# Fitting a nanobody to an acidic protein surface

The surface this nanobody covers, on a DUF3052 domain-containing protein from Streptomyces, consists of loops rich in aspartate and glutamate beside a partly hydrophobic patch of helix and strand.

Target sequence: MSDCGDRLGFTRGQLVLEIGEDDDVDDDVRSSIEQVIGRTLLDEDHEGEVDVVLFWFRLGDGDLADLLMDALGRLADGGRVLLLTPNPGKPGHVDTDEIVGAAPSAGGLAAGTIAAGAWTATRLVRPTAPDARG

Starting nanobody: QLQLVESGGGLVQPGGSLRLSCAASGFTISKVRTAWVRQPHGKGLEYIATIRGRSGSIYYSDSVKGRFTISRDNAKNTLYLQMNSLKPEDTAMYYCARLQYIGFRGKEYKGQGTQVTVSS

The predicted pose of the binder on its target:
Amino acid sequence: MSDCGDRLGFTRGQLVLEIGEDDDVDDDVRSSIEQVIGRTLLDEDHEGEVDVVLFWFRLGDGDLADLLMDALGRLADGGRVLLLTPNPGKPGHVDTDEIVGAAPSAGGLAAGTIAAGAWTATRLVRPTAPDARG
Amino acid sequence: QLQLVESGGGLVQPGGSLRLSCAASGFTISKVRTAWVRQPHGKGLEYIATIRGRSGSIYYSDSVKGRFTISRDNAKNTLYLQMNSLKPEDTAMYYCARLQYIGFRGKEYKGQGTQVTVSS
């Protein structure tokens, strides 16, 4: 079923921190990501920077901008947050326009969406500072 | 409707054994983190044993490590705590908890608890 890990832009060897895992997540998406990166997803006990934060978020989980700020803070240089929200008509659905509108408040930039089963993935990155080279 | 129902508590002599059960409904225990938490009378909560849903990784507090064993029967959606070599300081209300990690913040759902009393 799943070229989903490839479509979501994962590559072998990436460190991927999973946040918001619960019984409602898409197991095929999770498995396809693990197959591409060649390792299991890291959980909240992991310390240190990661290449991707895989973040399952539903309306009602908390303040999106605050949570995204925390997630972006976990990234190594060049890393991204992949924010997964339920599709329209699903419990906890979040409009992509709301995510795009919230990203600057979190210190990030929304950089496109990709379908992931019953979830929609929004890619968020930290802006690159032109004068500081980072 | 999410429910957690603990059972198996009681009065037991020091050195004895007891097995607690937690029947879960409204969620799948093999896909979420669950824990046993205890509260001695007049004291705070202590997380004593945790099992992660999908990985099955298990953690114990130092106070119970080597004496207590957390386990589950996924077909029955039931969590267990086998308590051996019980001591008077194990006397507490014991709760089964579902731990839901959302972002970097946790939510906790507990049952009503079952009393364990260890005394002569």

All structures and outcomes here are computed by a prediction model, so real binding may differ. Residues are numbered sequentially along each chain, without an antibody scheme. Each candidate makes replacements in the working design, the best nanobody so far.

## 1. Position 98

Problem: The binder's R98 forms a salt bridge with target D22. What follows from R to V at position 98?

Solution: Predicted affinity is lower, and R98 stays. The model cannot place this candidate confidently, but valine has no charge to pair with aspartate, a plausible cause.

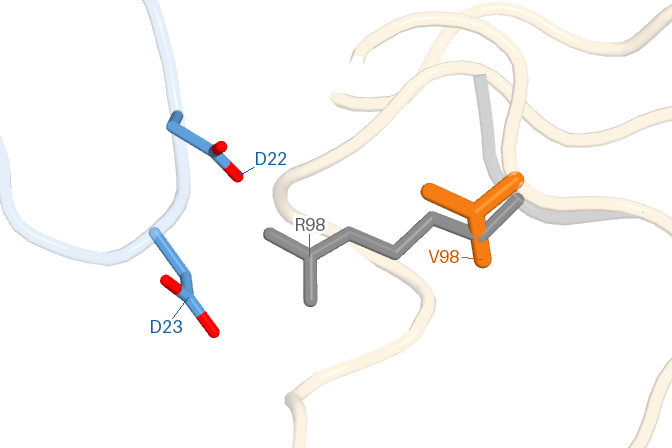
R to V at position 98, overlaid on the earlier pose, with the old side chain gray, the new orange, and target D22 and D23 blue. The close-ups each come from a single predicted structure, whose polar contacts are dashed; the text follows the consensus of the predictions, so the two can differ.

## 2. Position 106

Problem: The binder's G106 has no consistent contact with the target. Does G to Y at position 106 matter?

Solution: The candidate is predicted to bind more tightly and becomes the working design. Tyrosine finds no stable partner either, so contacts do not explain the gain.

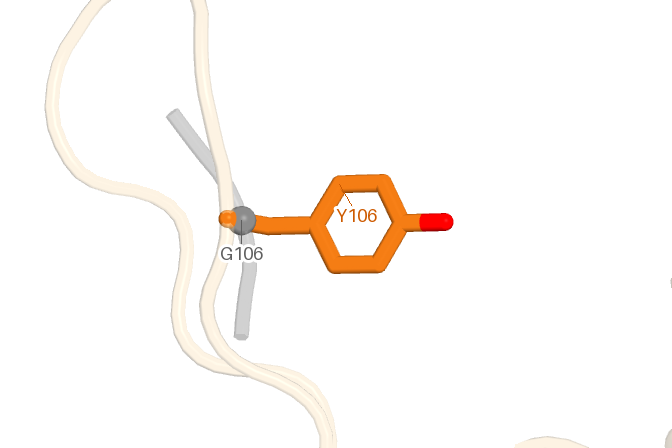
G to Y at position 106, with no target residue near enough to draw.

## 3. Position 98

Problem: Binder R98 now pairs with target D22 and D23. How does a polar replacement, R to N at position 98, fare?

Solution: By the model, it is far less likely to bind, and is dropped. No reliable pose emerges. Asparagine, short and neutral, probably cannot stand in for those salt bridges.

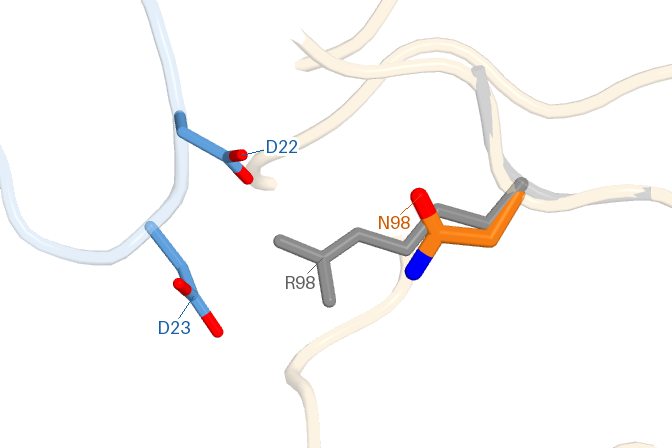
R to N at position 98, overlaid on the earlier pose beside target D22 and D23.

## 4. Position 101

Problem: Binder Y101 rests against target E44. What does Y to P at position 101 do?

Solution: It is predicted to stabilize the complex greatly, and is kept. P101 lies against target G20 and D22. Binder Q100 lets go of D22, while binder V32, R54 and F104 gain contacts with target D22, E21 and F55, respectively. Proline's rigid ring may hold the loop in a better-fitting shape.

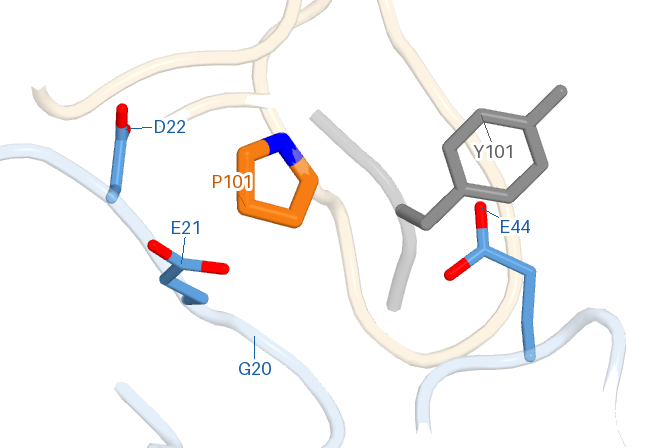
Y to P at position 101, with target G20, E21, D22 and E44.

## 5. Position 54

Problem: Binder R54 forms salt bridges with target E21 and D27 and a hydrogen bond to the D22 backbone, but sits against the target's positive R30. What comes of R to G at position 54?

Solution: Predicted affinity is much lower, so R54 remains. Glycine only grazes E21, suggesting that arginine's bonds outweigh any repulsion from R30.

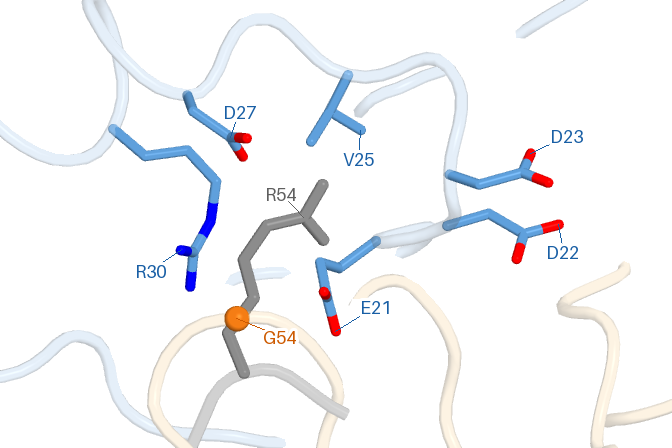
R to G at position 54, with target residues including E21, D22, D27 and R30.

## 6. Position 28

Problem: Binder T28 makes a backbone hydrogen bond to target D23. What is the effect of T to K at position 28?

Solution: Predicted affinity is about the same, and T28 stays. Lysine hardly meets D23, so its charge seems to find no useful partner.

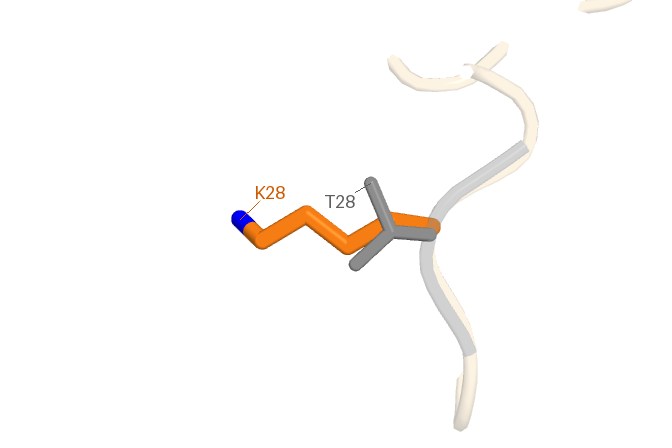
T to K at position 28, with no target residue in drawing range.

## 7. Position 32

Problem: Binder V32 nestles against target D22 and D23. How does V to K at position 32 turn out?

Solution: It is predicted to destabilize the complex severely, and is discarded. The pose is uncertain, but lysine may be too long for this spot, despite the acids nearby.

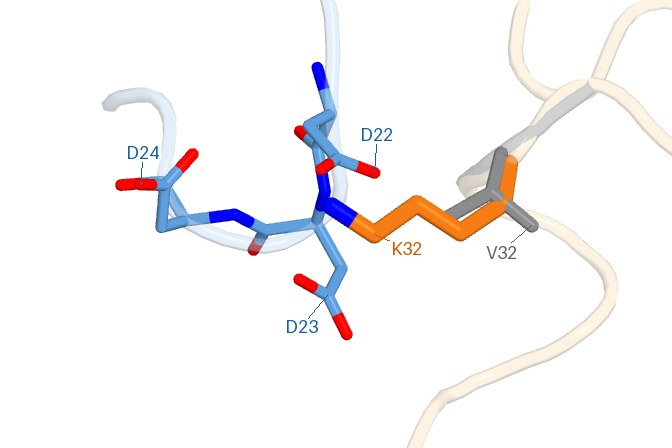
V to K at position 32, overlaid on the earlier pose near target D22, D23 and D24.

## 8. Positions 54 and 101

Problem: Binder R54 bonds with target E21, D22 and D27, and binder P101 touches G20 and D22. What happens with R to A at position 54 plus P to K at position 101?

Solution: The candidate is predicted to bind far more weakly, and neither replacement is kept. It cannot be positioned reliably. Losing either the salt bridges or proline's rigidity could be responsible.

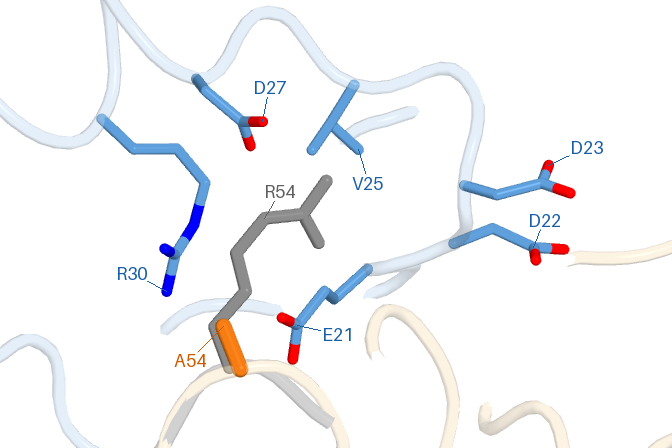
R to A at position 54, with target residues including E21, D22 and D27.

## 9. Position 98

Problem: Binder R98 pairs with target D22 in the current working design. What if the side chain goes, with R to G at position 98?

Solution: Binding is much less likely, by the model, so arginine stays. Glycine makes no lasting contact, and binder V32 loses its hold on target D22 and D23. Together with valine and asparagine, this points to a need for a long, positive side chain.

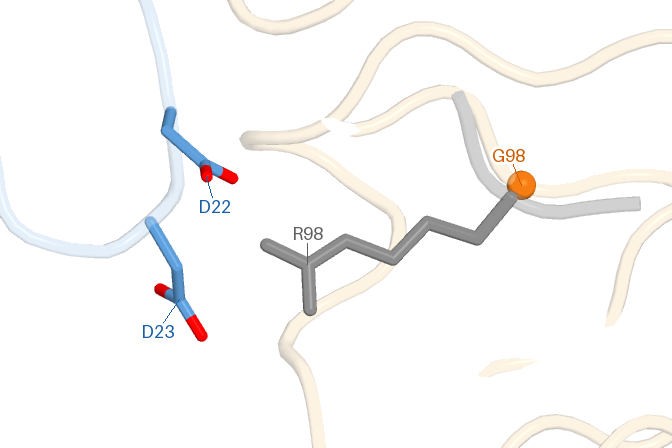
R to G at position 98, beside target D22 and D23.

## 10. Position 57

Problem: Binder S57 has no regular partner on the target. What does S to K at position 57 bring?

Solution: Predicted affinity is higher, and K57 joins the working design. It forms a salt bridge with target D43, which apparently outweighs the packing lost between binder V32 and target D22, and between binder R52 and D43.

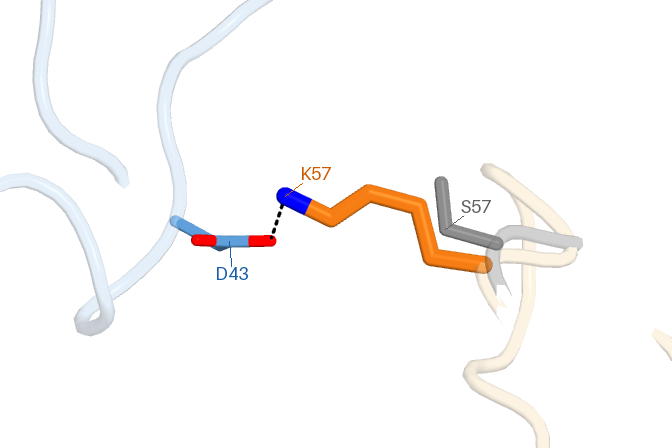
S to K at position 57, beside target D43.

## 11. Positions 27 and 59

Problem: Binder F27 just brushes target D23, and binder Y59 has no persistent contact. What results from F to P at position 27 with Y to L at position 59?

Solution: The candidate is about as likely to bind, by the model, and is not adopted. Binder K31 gains a backbone hydrogen bond with D23, but both replaced positions remain peripheral, which may explain the tolerance.

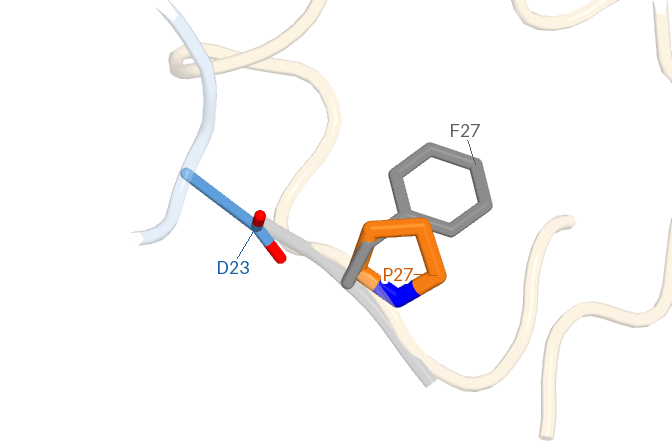
F to P at position 27, beside target D23.

## 12. Position 106

Problem: Binder Y106 now lightly touches target E44. How does Y to Q at position 106 compare?

Solution: Predicted affinity is far lower, so Y106 is retained. Glutamine holds no steady contact, binder F104 leaves target I19 and F55, and binder R54 loses its backbone hydrogen bond to target E21. Tyrosine may act indirectly, by supporting the binding loop.

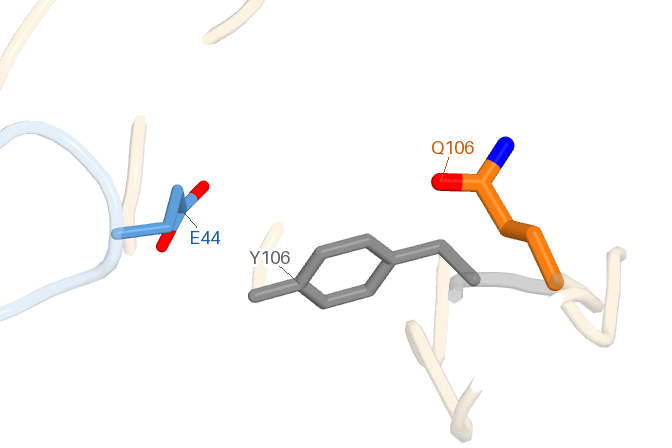
Y to Q at position 106, near target E44.

## 13. Position 28

Problem: Binder T28 still has its backbone hydrogen bond to target D23. What about a negative charge, T to E at position 28?

Solution: Predicted affinity is essentially unchanged, and T28 remains. Glutamate does not engage the target. With either charge tolerated, this side chain probably contributes little.

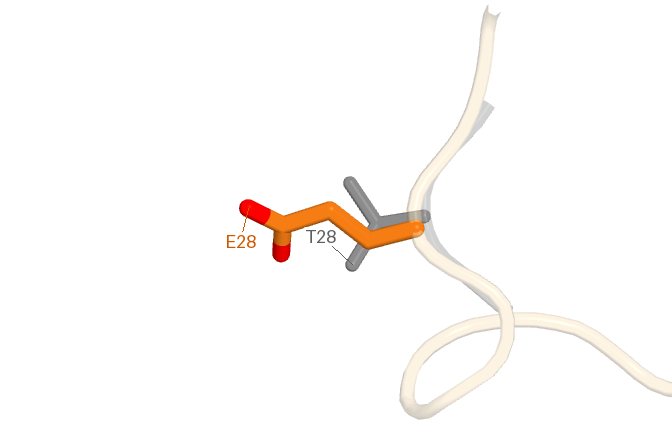
T to E at position 28, with no target residue close enough to show.

## 14. Positions 32 and 102

Problem: Binder V32 lies against target D23, and binder I102 against target D61. What follows from V to T at position 32 with I to R at position 102?

Solution: The pair is predicted to stabilize the complex, and both carry forward. Each keeps its partner. Binder K31 gains a backbone hydrogen bond with D23, while binder F104 loses contact with target F55 and L67. Threonine adds polarity at valine's size, and arginine may complement D61, though no salt bridge appears. Neither can be credited alone.

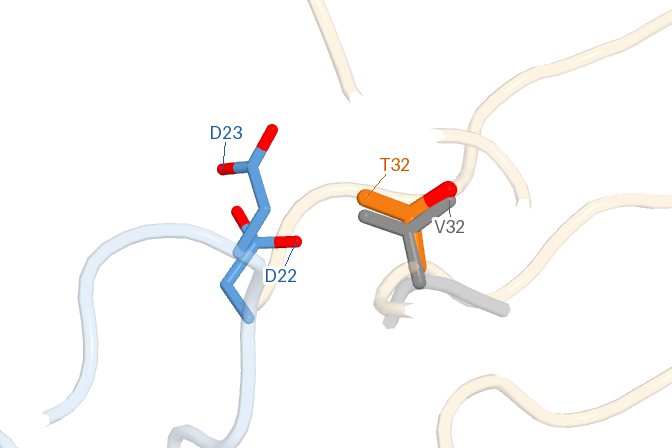
V to T at position 32, beside target D22 and D23.

## 15. Positions 103 and 106

Problem: Binder G103 skims target I19, G20, F55, D61 and L67, and binder Y106 grazes E44. What comes of G to A at position 103 with Y to R at position 106?

Solution: The candidate is predicted to bind much more weakly and is set aside. A103 presses against D61, and R106 scarcely reaches E44. Binder F104 trades target D70 and A71 for L67. The added methyl group, the missing tyrosine or both may shift the loop.

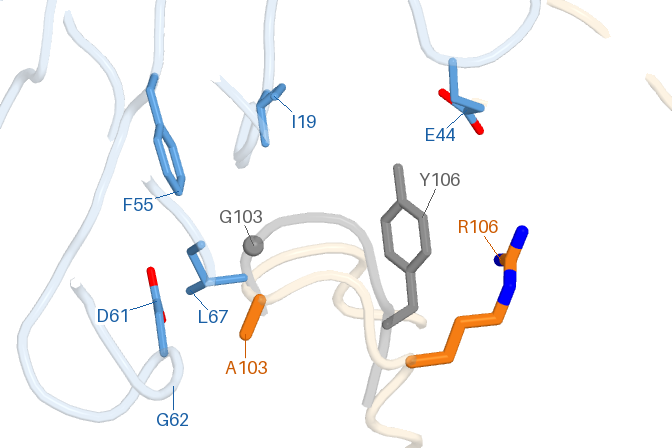
G to A at position 103 and Y to R at position 106, with target I19, E44, F55, D61, G62 and L67.

## What the target wants

Candidate 14 is the best overall, with much higher predicted affinity than the start. It carries the replacements T32, K57, P101, R102 and Y106.

Final sequence: QLQLVESGGGLVQPGGSLRLSCAASGFTISKTRTAWVRQPHGKGLEYIATIRGRSGKIYYSDSVKGRFTISRDNAKNTLYLQMNSLKPEDTAMYYCARLQPRGFRYKEYKGQGTQVTVSS

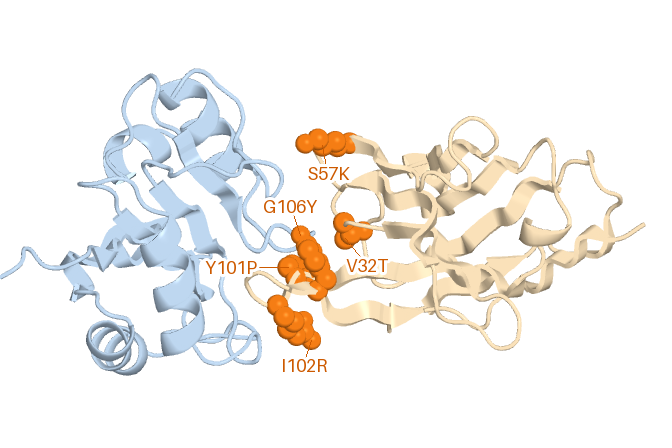
The final complex, with the target pale blue, the binder pale orange and side chains that differ from the start as orange spheres.

The predictions favor long, positive binder side chains that reach the target's acids: R98 to D22 and D23, R54 to E21 and D27, and K57 to D43 and D45. Binder K31, R33 and R52 add salt bridges, and F104 covers target I19, D70 and A71, though no candidate varies these positions.

They also favor a compact side chain at binder position 32, proline at 101 and tyrosine at 106, with R102 supported only alongside T32. They disfavor short, neutral residues at 54 or 98, lysine at 32, and giving up Y106. Even on this acidic surface, added positive charge is expected to help only where it has room and a partner within reach.